# Nanobody substitutions against a bacterial GIY-YIG domain-containing protein

The target was a bacterial GIY-YIG domain-containing protein, or one domain of it: MMEKQYAAYILTNRSNKVMYVGVTSNLERRLAQHKDKSVSGFAAKYRVDRLVYYELTNDVLSAIAREKEVKKWRREKKNRLVESINPQWIELEI

The starting nanobody, numbered sequentially along its chain, was: EVQLVESGGGLVKPGGSLRLSCAASGFTLSTSHMAWFRQAPGKEREFVSAIFRKGITNYVDSVKGRFTISRDNAKNSLYLQMNSLRAEDTAVYYCAASESGSLAEPGVDYWGQGTLVTVSS

Co-folded model of the target and the binder:
Amino acid sequence: MMEKQYAAYILTNRSNKVMYVGVTSNLERRLAQHKDKSVSGFAAKYRVDRLVYYELTNDVLSAIAREKEVKKWRREKKNRLVESINPQWIELEI
Amino acid sequence: EVQLVESGGGLVKPGGSLRLSCAASGFTLSTSHMAWFRQAPGKEREFVSAIFRKGITNYVDSVKGRFTISRDNAKNSLYLQMNSLRAEDTAVYYCAASESGSLAEPGVDYWGQGTLVTVSS
């Protein structure tokens, strides 16, 4: 059986007001890139590097579909997803 | 074979205390993220508290300040100290483990059978 390694994830800035939804084949490496600002774009520009939610799967298509689904949600629904397992909005570890 | 076995549930009056235990076998608890969830009659199972692999803890607002999650790596056990219990805390409490790091329900690798906590006069 293949290990779960694909992730749909949510990052925030320190105030949790700015949110980024992403997908990756290696969450640990991607988080290191966000922390080091070695990725370009929205997350680096707004200092969005705090992991507040993630889901793991062994199915890349499911991870991509989930990321696209969550991106479309209104902010309230994204907040409820985070709060379902991270009500204190702490920075999660993997 | 991996098992999580909860104990310590029971009937208690409002304001009382209980300590739940979850004994883990078949894996090392200290290398996993551990959590308590609960399910009240007719409701969906909900997150209560977690202790992450490196020791950071998280609590749902309704129990913060009343419940304390902890672990004992020598006994390979997870605990939930529940103080100032209220009727709304009545539920079946489940121990959960994630070796992969996600505590979202698809990411939970192991569930216990549950232990019933009833808070009633």

All structures and the effects of all substitutions were inferred from computer predictions, not measured.

## The end of CDR2

The first variant changed Y to G at position 59 of the nanobody, where the tyrosine's backbone hydrogen-bonded to target Q88. This was predicted to be an affinity-reducing substitution, so the starting sequence remained the working design. The complex could not be modelled reliably. Glycine can still make a backbone hydrogen bond, but its flexibility may have loosened the segment that presented the bond to the target.

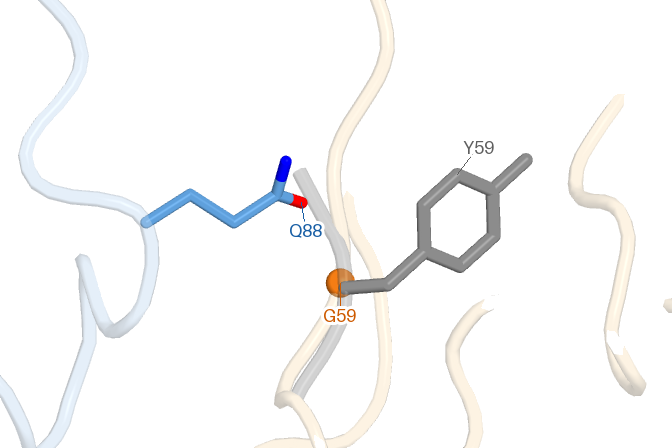
Y to G at position 59, overlaid on the earlier design's pose, with the old residue in gray, the new one in orange and target Q88 in blue. Dashes in these pictures mark polar contacts in a single prediction; the discussion ignores those that don't recur across predictions.

## CDR3 and the target strand

Next came S to R at position 100, where the serine only grazed target Y54 and L56. The variant was predicted to be a better binder and became the working design. The arginine made only glancing contact with target Q5 and L56, and a salt bridge between binder D109 and target K4 disappeared. These contacts did not explain the gain.

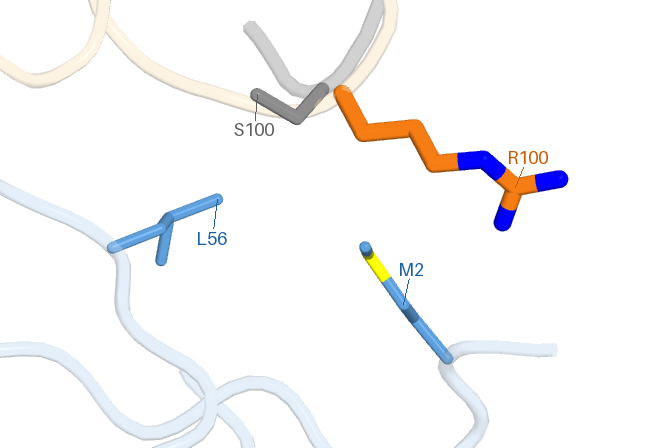
S to R at position 100, with target M2 and L56.

A to L at position 104 replaced an alanine that rested against target Y53. The prediction suggested much poorer binding, and alanine was kept. No dependable arrangement of the two proteins emerged. The likely reading is that the space beside the target's aromatic ring suited a methyl group and could not take the longer, branched leucine, however hydrophobic it was.

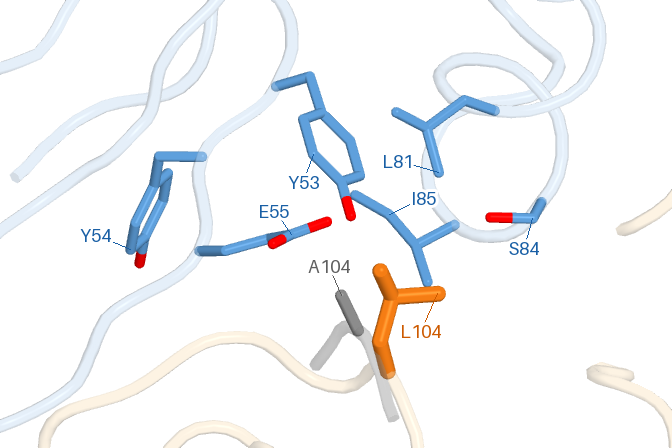
A to L at position 104, with target residues including Y53, L81, S84 and I85.

S to V at position 102 altered a serine that lay against target Y54 and hydrogen-bonded to its backbone. Predicted affinity went down sharply, so serine stayed. The variant had no trustworthy binding geometry. Valine has no hydroxyl and branches close to the main chain, so it probably gave up the bond while crowding the target strand.

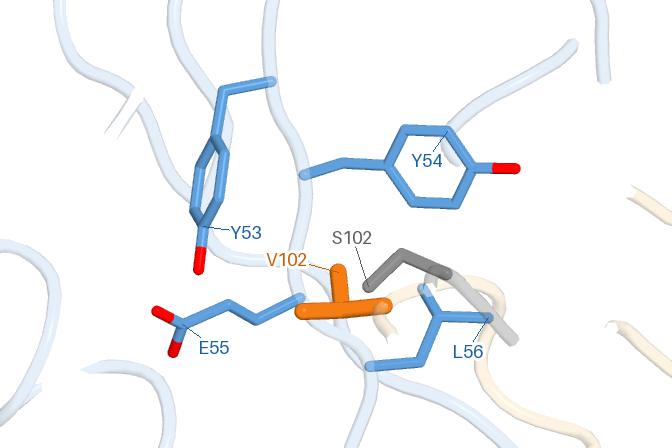
S to V at position 102, beside target Y53, Y54, E55 and L56.

## CDR2 and the target's C-terminal loop

R to F at position 53 replaced a binder arginine that hydrogen-bonded to the backbone of I94, the target's last residue. In the model this appeared to compromise binding, and it was not carried forward. Phenylalanine merely brushed target E93 and I94. Losing the hydrogen-bond donor was a plausible cause, and a positive charge may also have suited this acidic end of the target.

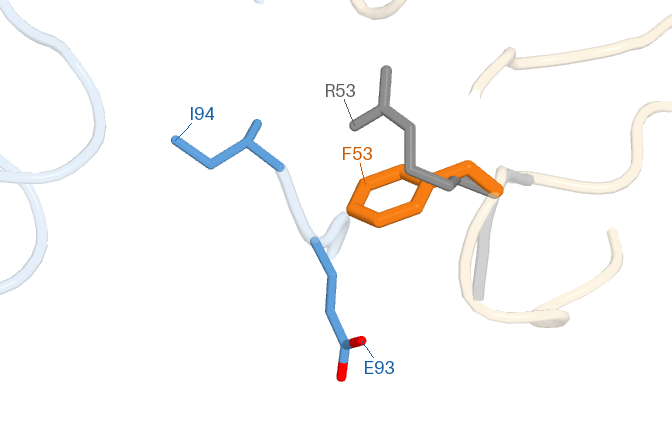
R to F at position 53, with target E93 and I94.

The next variant had N to M at position 58. The asparagine hydrogen-bonded to target N86 and the backbone of Q88, and nestled against N86, P87, Q88 and I90. The substitution was computed to reduce affinity and was dropped. Methionine still touched target N86, P87 and I90 but made neither bond, which suggested that packing alone could not replace the amide's polar interactions.

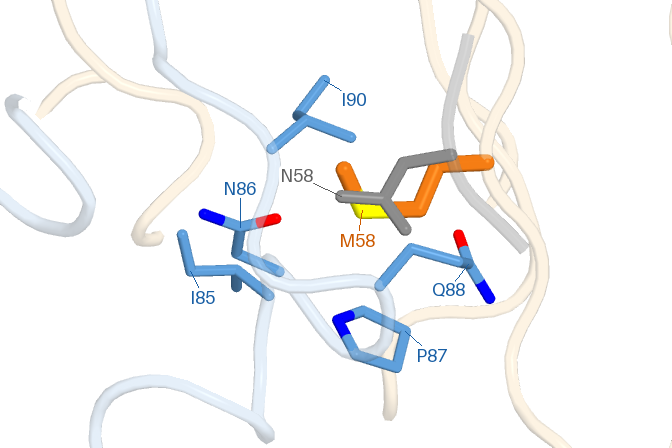
N to M at position 58, with target N86, P87, Q88 and I90.

## Strand and loop contacts from CDR3 and CDR2

S to Y at position 102 again replaced the serine bonded to the backbone of target Y54. This variant was predicted to be a far worse binder than the working design, which stayed unchanged. Its placement on the target was too uncertain to read contacts from. Tyrosine has a hydroxyl, but carries it beyond a bulky ring, probably much too far out to stand in for that of serine.

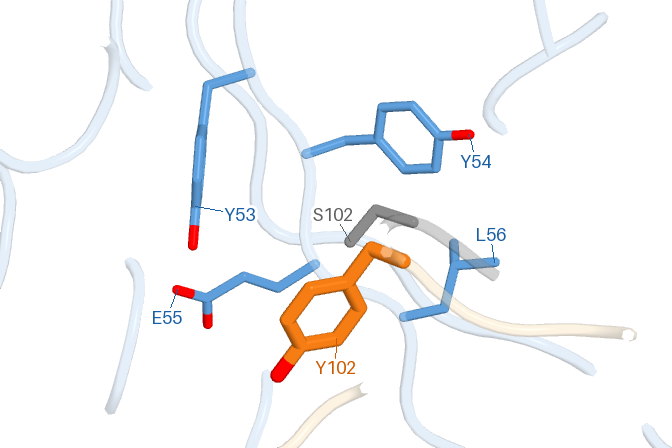
S to Y at position 102, beside target Y53 through L56.

F to Y at position 52 added a hydroxyl to a ring that sat against target I90 and L92. The calculation suggested better binding, and Y52 joined R100 in the working design. Tyrosine kept both hydrophobic contacts and also reached target E93. The ring presumably went on covering the nonpolar patch, while its polar tip suited the more hydrophilic edge.

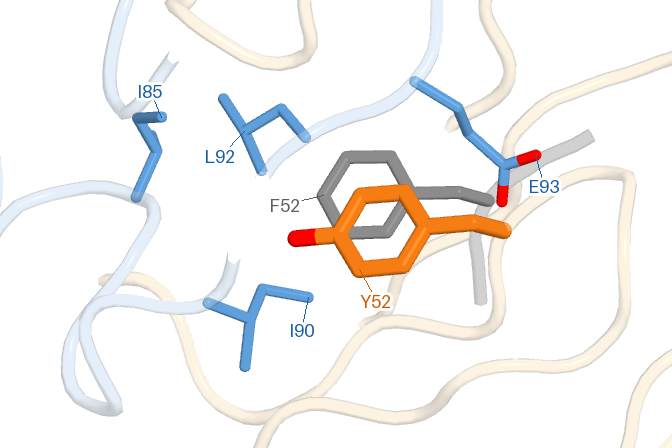
F to Y at position 52, with target I85, I90, L92 and E93.

S to D at position 102 put a carboxylate in place of the hydroxyl that bonded to the backbone of target Y54. Modelled affinity fell, and serine was retained. Aspartate lay along target Y54, E55 and L56 and bonded to the backbone of L56 instead, while binder A104 lost its contact with target Y53. A charged aspartate cannot donate a side-chain hydrogen bond as serine does, so the loop may have shifted into a less favorable fit.

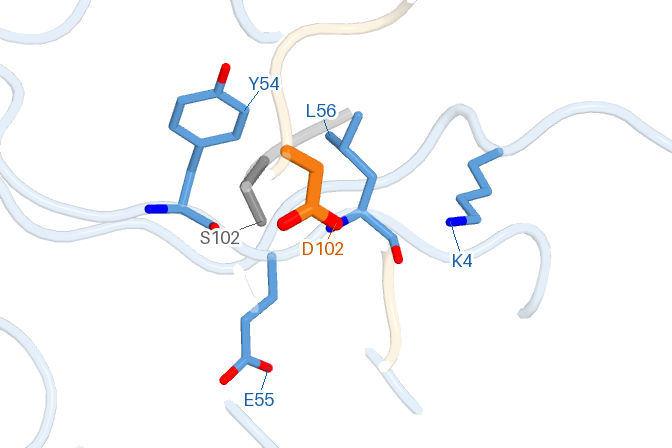
S to D at position 102, with target K4, Y54, E55 and L56.

N to H at position 58 exchanged the asparagine bonded to target N86 and Q88 for another polar residue. This appeared to compromise predicted binding severely, so it was set aside. No reliable complex was obtained. Histidine can both donate and accept hydrogen bonds, but its larger ring probably could not put those groups where the amide had them.

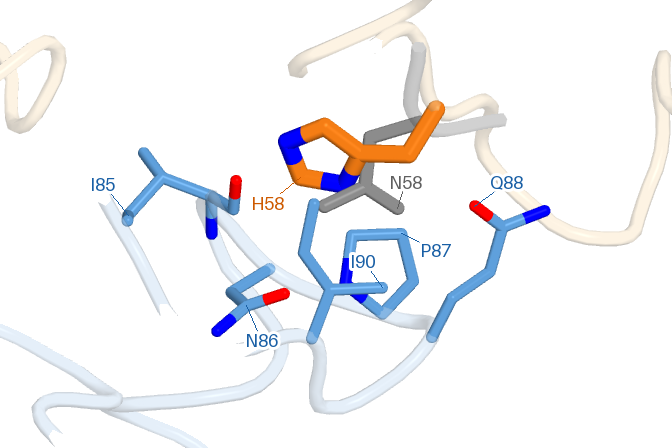
N to H at position 58, with target I85 through Q88 and I90.

G to A at position 55 added a methyl group to a CDR2 residue that had no consistent contact with the target. The substitution was predicted to be roughly affinity-neutral, and the working design kept glycine. Alanine did not engage the target either, so the extra methyl was apparently tolerated without contributing anything.

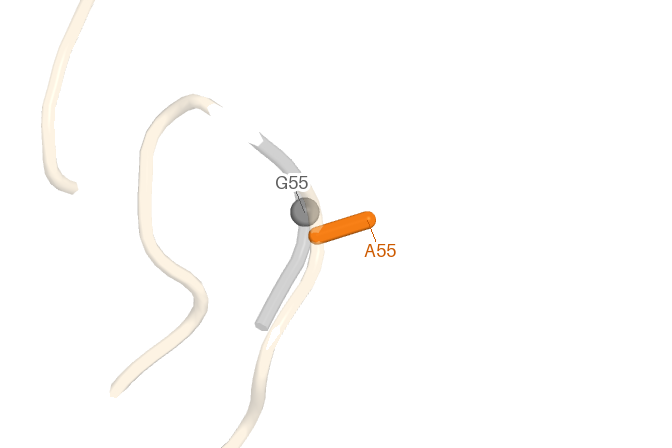
G to A at position 55, with no target residue near enough to be drawn.

N to D at position 58 kept the shape of the asparagine that bonded to target N86 and the Q88 backbone, but made it acidic. The variant was expected to be a far worse binder than the working design and was discarded. It gave no credible bound structure. Aspartate lacks the amide's donor group and is costly to bury. Together with methionine and histidine, it suggested that this site needed both the size and the bonding pattern of asparagine.

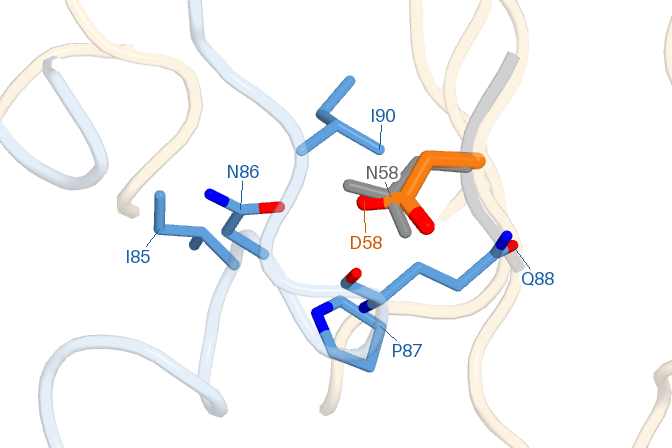
N to D at position 58, overlaid on the earlier design's pose, with target I85 through Q88 and I90.

## Along CDR3

D to E at position 109 lengthened an aspartate that by then only skimmed target K4. The prediction suggested essentially unchanged binding, and aspartate stayed. Glutamate found no lasting partner on the target. A salt bridge that binder R100 made with target E28 in this working design also vanished, which implied that it carried little weight.

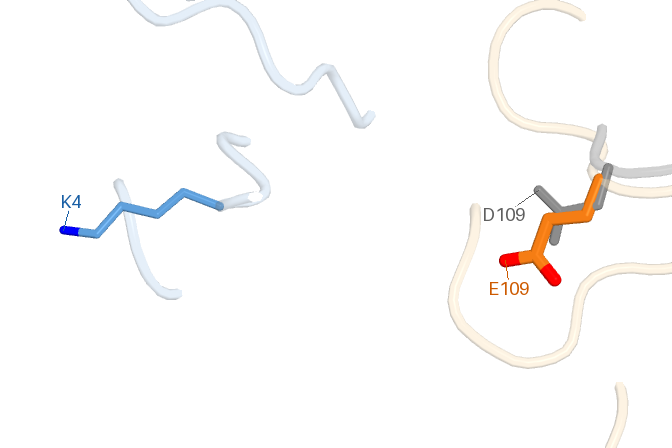
D to E at position 109, with target K4.

G to R at position 101 put a long side chain on a glycine whose backbone hydrogen-bonded to target Y54. Computed affinity dropped steeply, so glycine was kept. Arginine leaned on target L56 and binder I56 gained contact with target I90, but the backbone bond was gone. Glycine probably allowed a close approach or a loop conformation that arginine could not, and the added packing did not compensate.

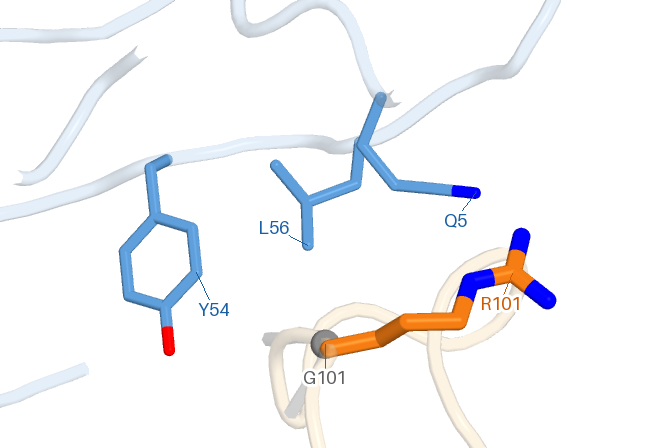
G to R at position 101, with target Q5, Y54 and L56.

## CDR2 beside target Q88

Y to L at position 59 replaced the tyrosine whose backbone bonded to target Q88, this time with an aliphatic residue. The substitution appeared about neutral in the model and was not adopted. Leucine preserved the bond, and binder N58 regained a contact with target I90. Set beside the glycine variant, this suggested that the position needed a side chain to steady the backbone, though not necessarily an aromatic one.

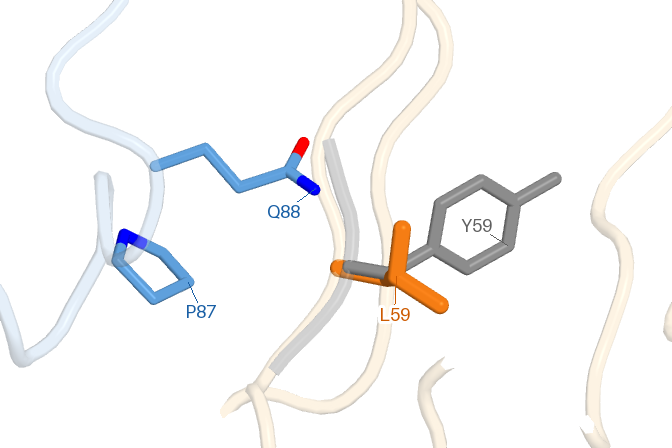
Y to L at position 59, with target P87 and Q88.

## CDR1 and the later part of CDR3

H to R at position 33 changed a CDR1 histidine that rested on target E93 and hydrogen-bonded to its backbone. This was predicted to be close to affinity-neutral, and histidine remained. Arginine bonded to the backbones of target E93 and I94, and its packing moved to I94. The added bond may have been offset by the lost packing on E93 or by the cost of ordering a flexible side chain.

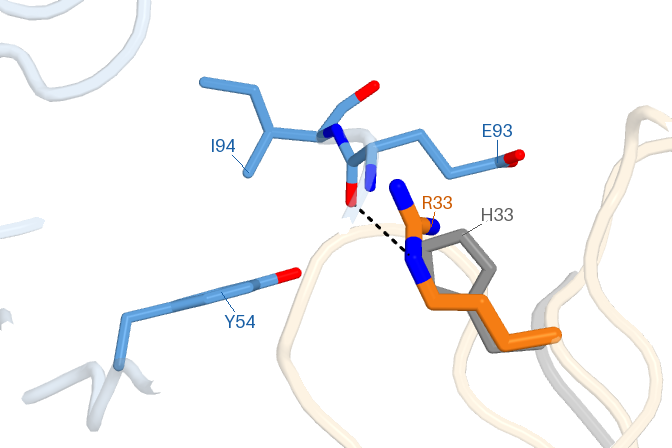
H to R at position 33, with target Y54, E93 and I94.

G to R at position 107 introduced a side chain where glycine had made no regular contact with the target. The variant was modelled as a worse binder than the working design and was not kept. Arginine did reach target L56, touching it and bonding to its backbone, so the contacts alone did not explain the loss. Its length or its positive charge may have cost more than those interactions returned.

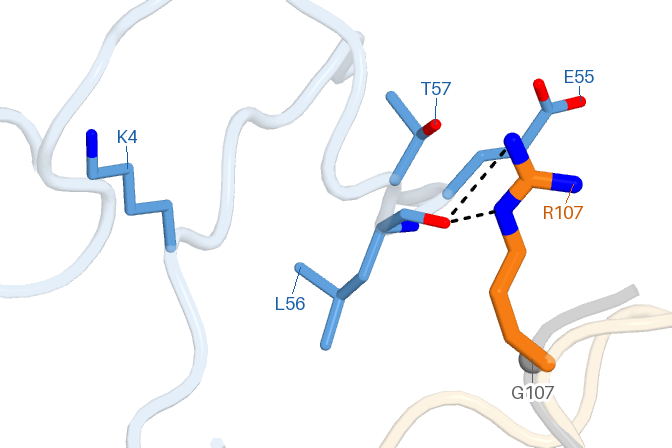
G to R at position 107, with target K4, E55, L56 and T57.

H to Y at position 33 put a larger ring in place of the histidine that touched and bonded to target E93. The calculation pointed to much poorer binding, and histidine again stayed. Tyrosine still lay against target E93 and bonded to the backbones of E93 and I94. The salt bridge from binder R100 to target E28 was lost, but that had also happened with little effect in the variant at position 109. The contacts offered no clear reason for so large a drop.

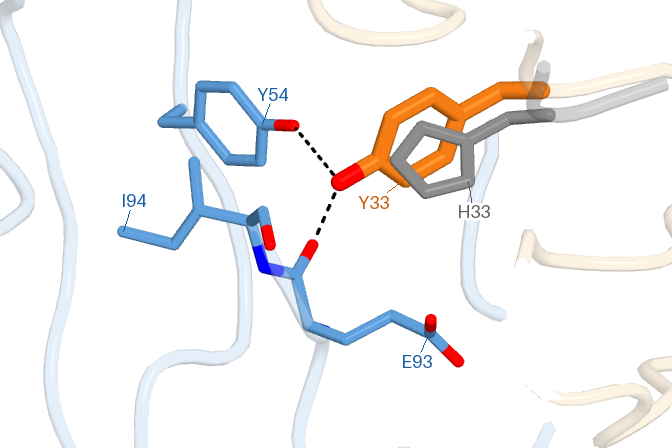
H to Y at position 33, with target Y54, E93 and I94.

G to N at position 107 placed a short amide where glycine had no stable target partner. Predicted affinity went up, and the substitution was carried forward. Asparagine settled against target E55 and L56 and hydrogen-bonded to the L56 backbone, while binder R100 lost its salt bridge to target E28. Arginine had reached the same backbone, so the advantage probably lay in making that bond with a compact, neutral side chain that also fitted against E55.

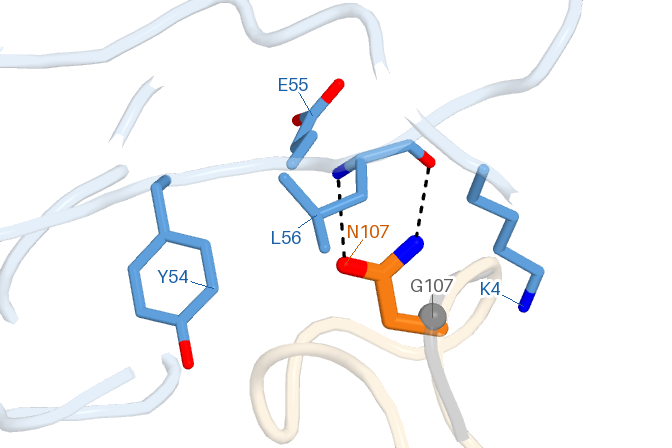
G to N at position 107, with target K4, Y54, E55 and L56.

## The interface as a whole

The best design combined F to Y at position 52, S to R at position 100 and G to N at position 107. It was predicted to bind far better than the starting nanobody, and its interface was modelled with confidence.

Its sequence was: EVQLVESGGGLVKPGGSLRLSCAASGFTLSTSHMAWFRQAPGKEREFVSAIYRKGITNYVDSVKGRFTISRDNAKNSLYLQMNSLRAEDTAVYYCAASERGSLAEPNVDYWGQGTLVTVSS

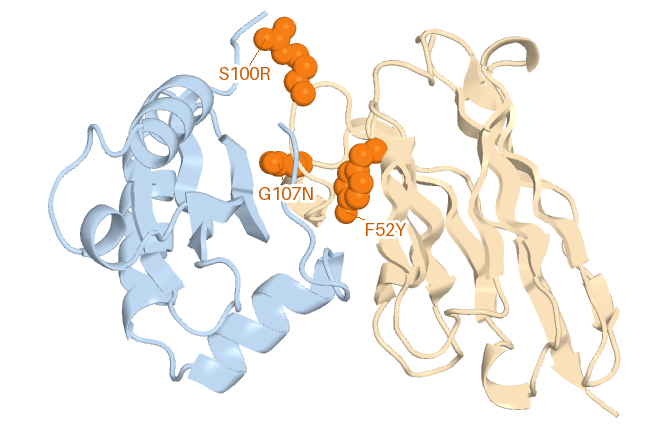
The final complex, with the target in pale blue, the binder in pale orange and the side chains that differ from the start as orange spheres.

The predictions favored a binder that engaged two parts of the target, with many of its hydrogen bonds going to the target's backbone. Along the target strand from Y53 to L56, they preferred small CDR3 residues: glycine at 101 for its backbone bond, serine at 102 for its short hydroxyl, alanine at 104 against target Y53, and asparagine at 107 to reach target L56. Arginine was preferred to serine at 100, without an evident contact to account for it.

Along the target's C-terminal stretch, they favored tyrosine at binder position 52 over target I90, L92 and E93, arginine at 53 as a donor to the backbone of target I94, and asparagine at 58 to bond with target N86 and Q88. Histidine or arginine served at binder position 33, and tyrosine or leucine at 59. Binder F47 also covered target I85 and P87, binder K54 met target E93, and binder K64 touched target Q88, though none of these was varied.

The predictions argued against larger side chains at binder positions 101, 102 and 104, any of the tested replacements at 58, phenylalanine at 53, glycine at 59, tyrosine at 33 and arginine at 107. Extra contacts alone did not reliably improve predicted binding. The model tended to reward them when the new side chain was a modest addition and left the existing hydrogen bonds in place.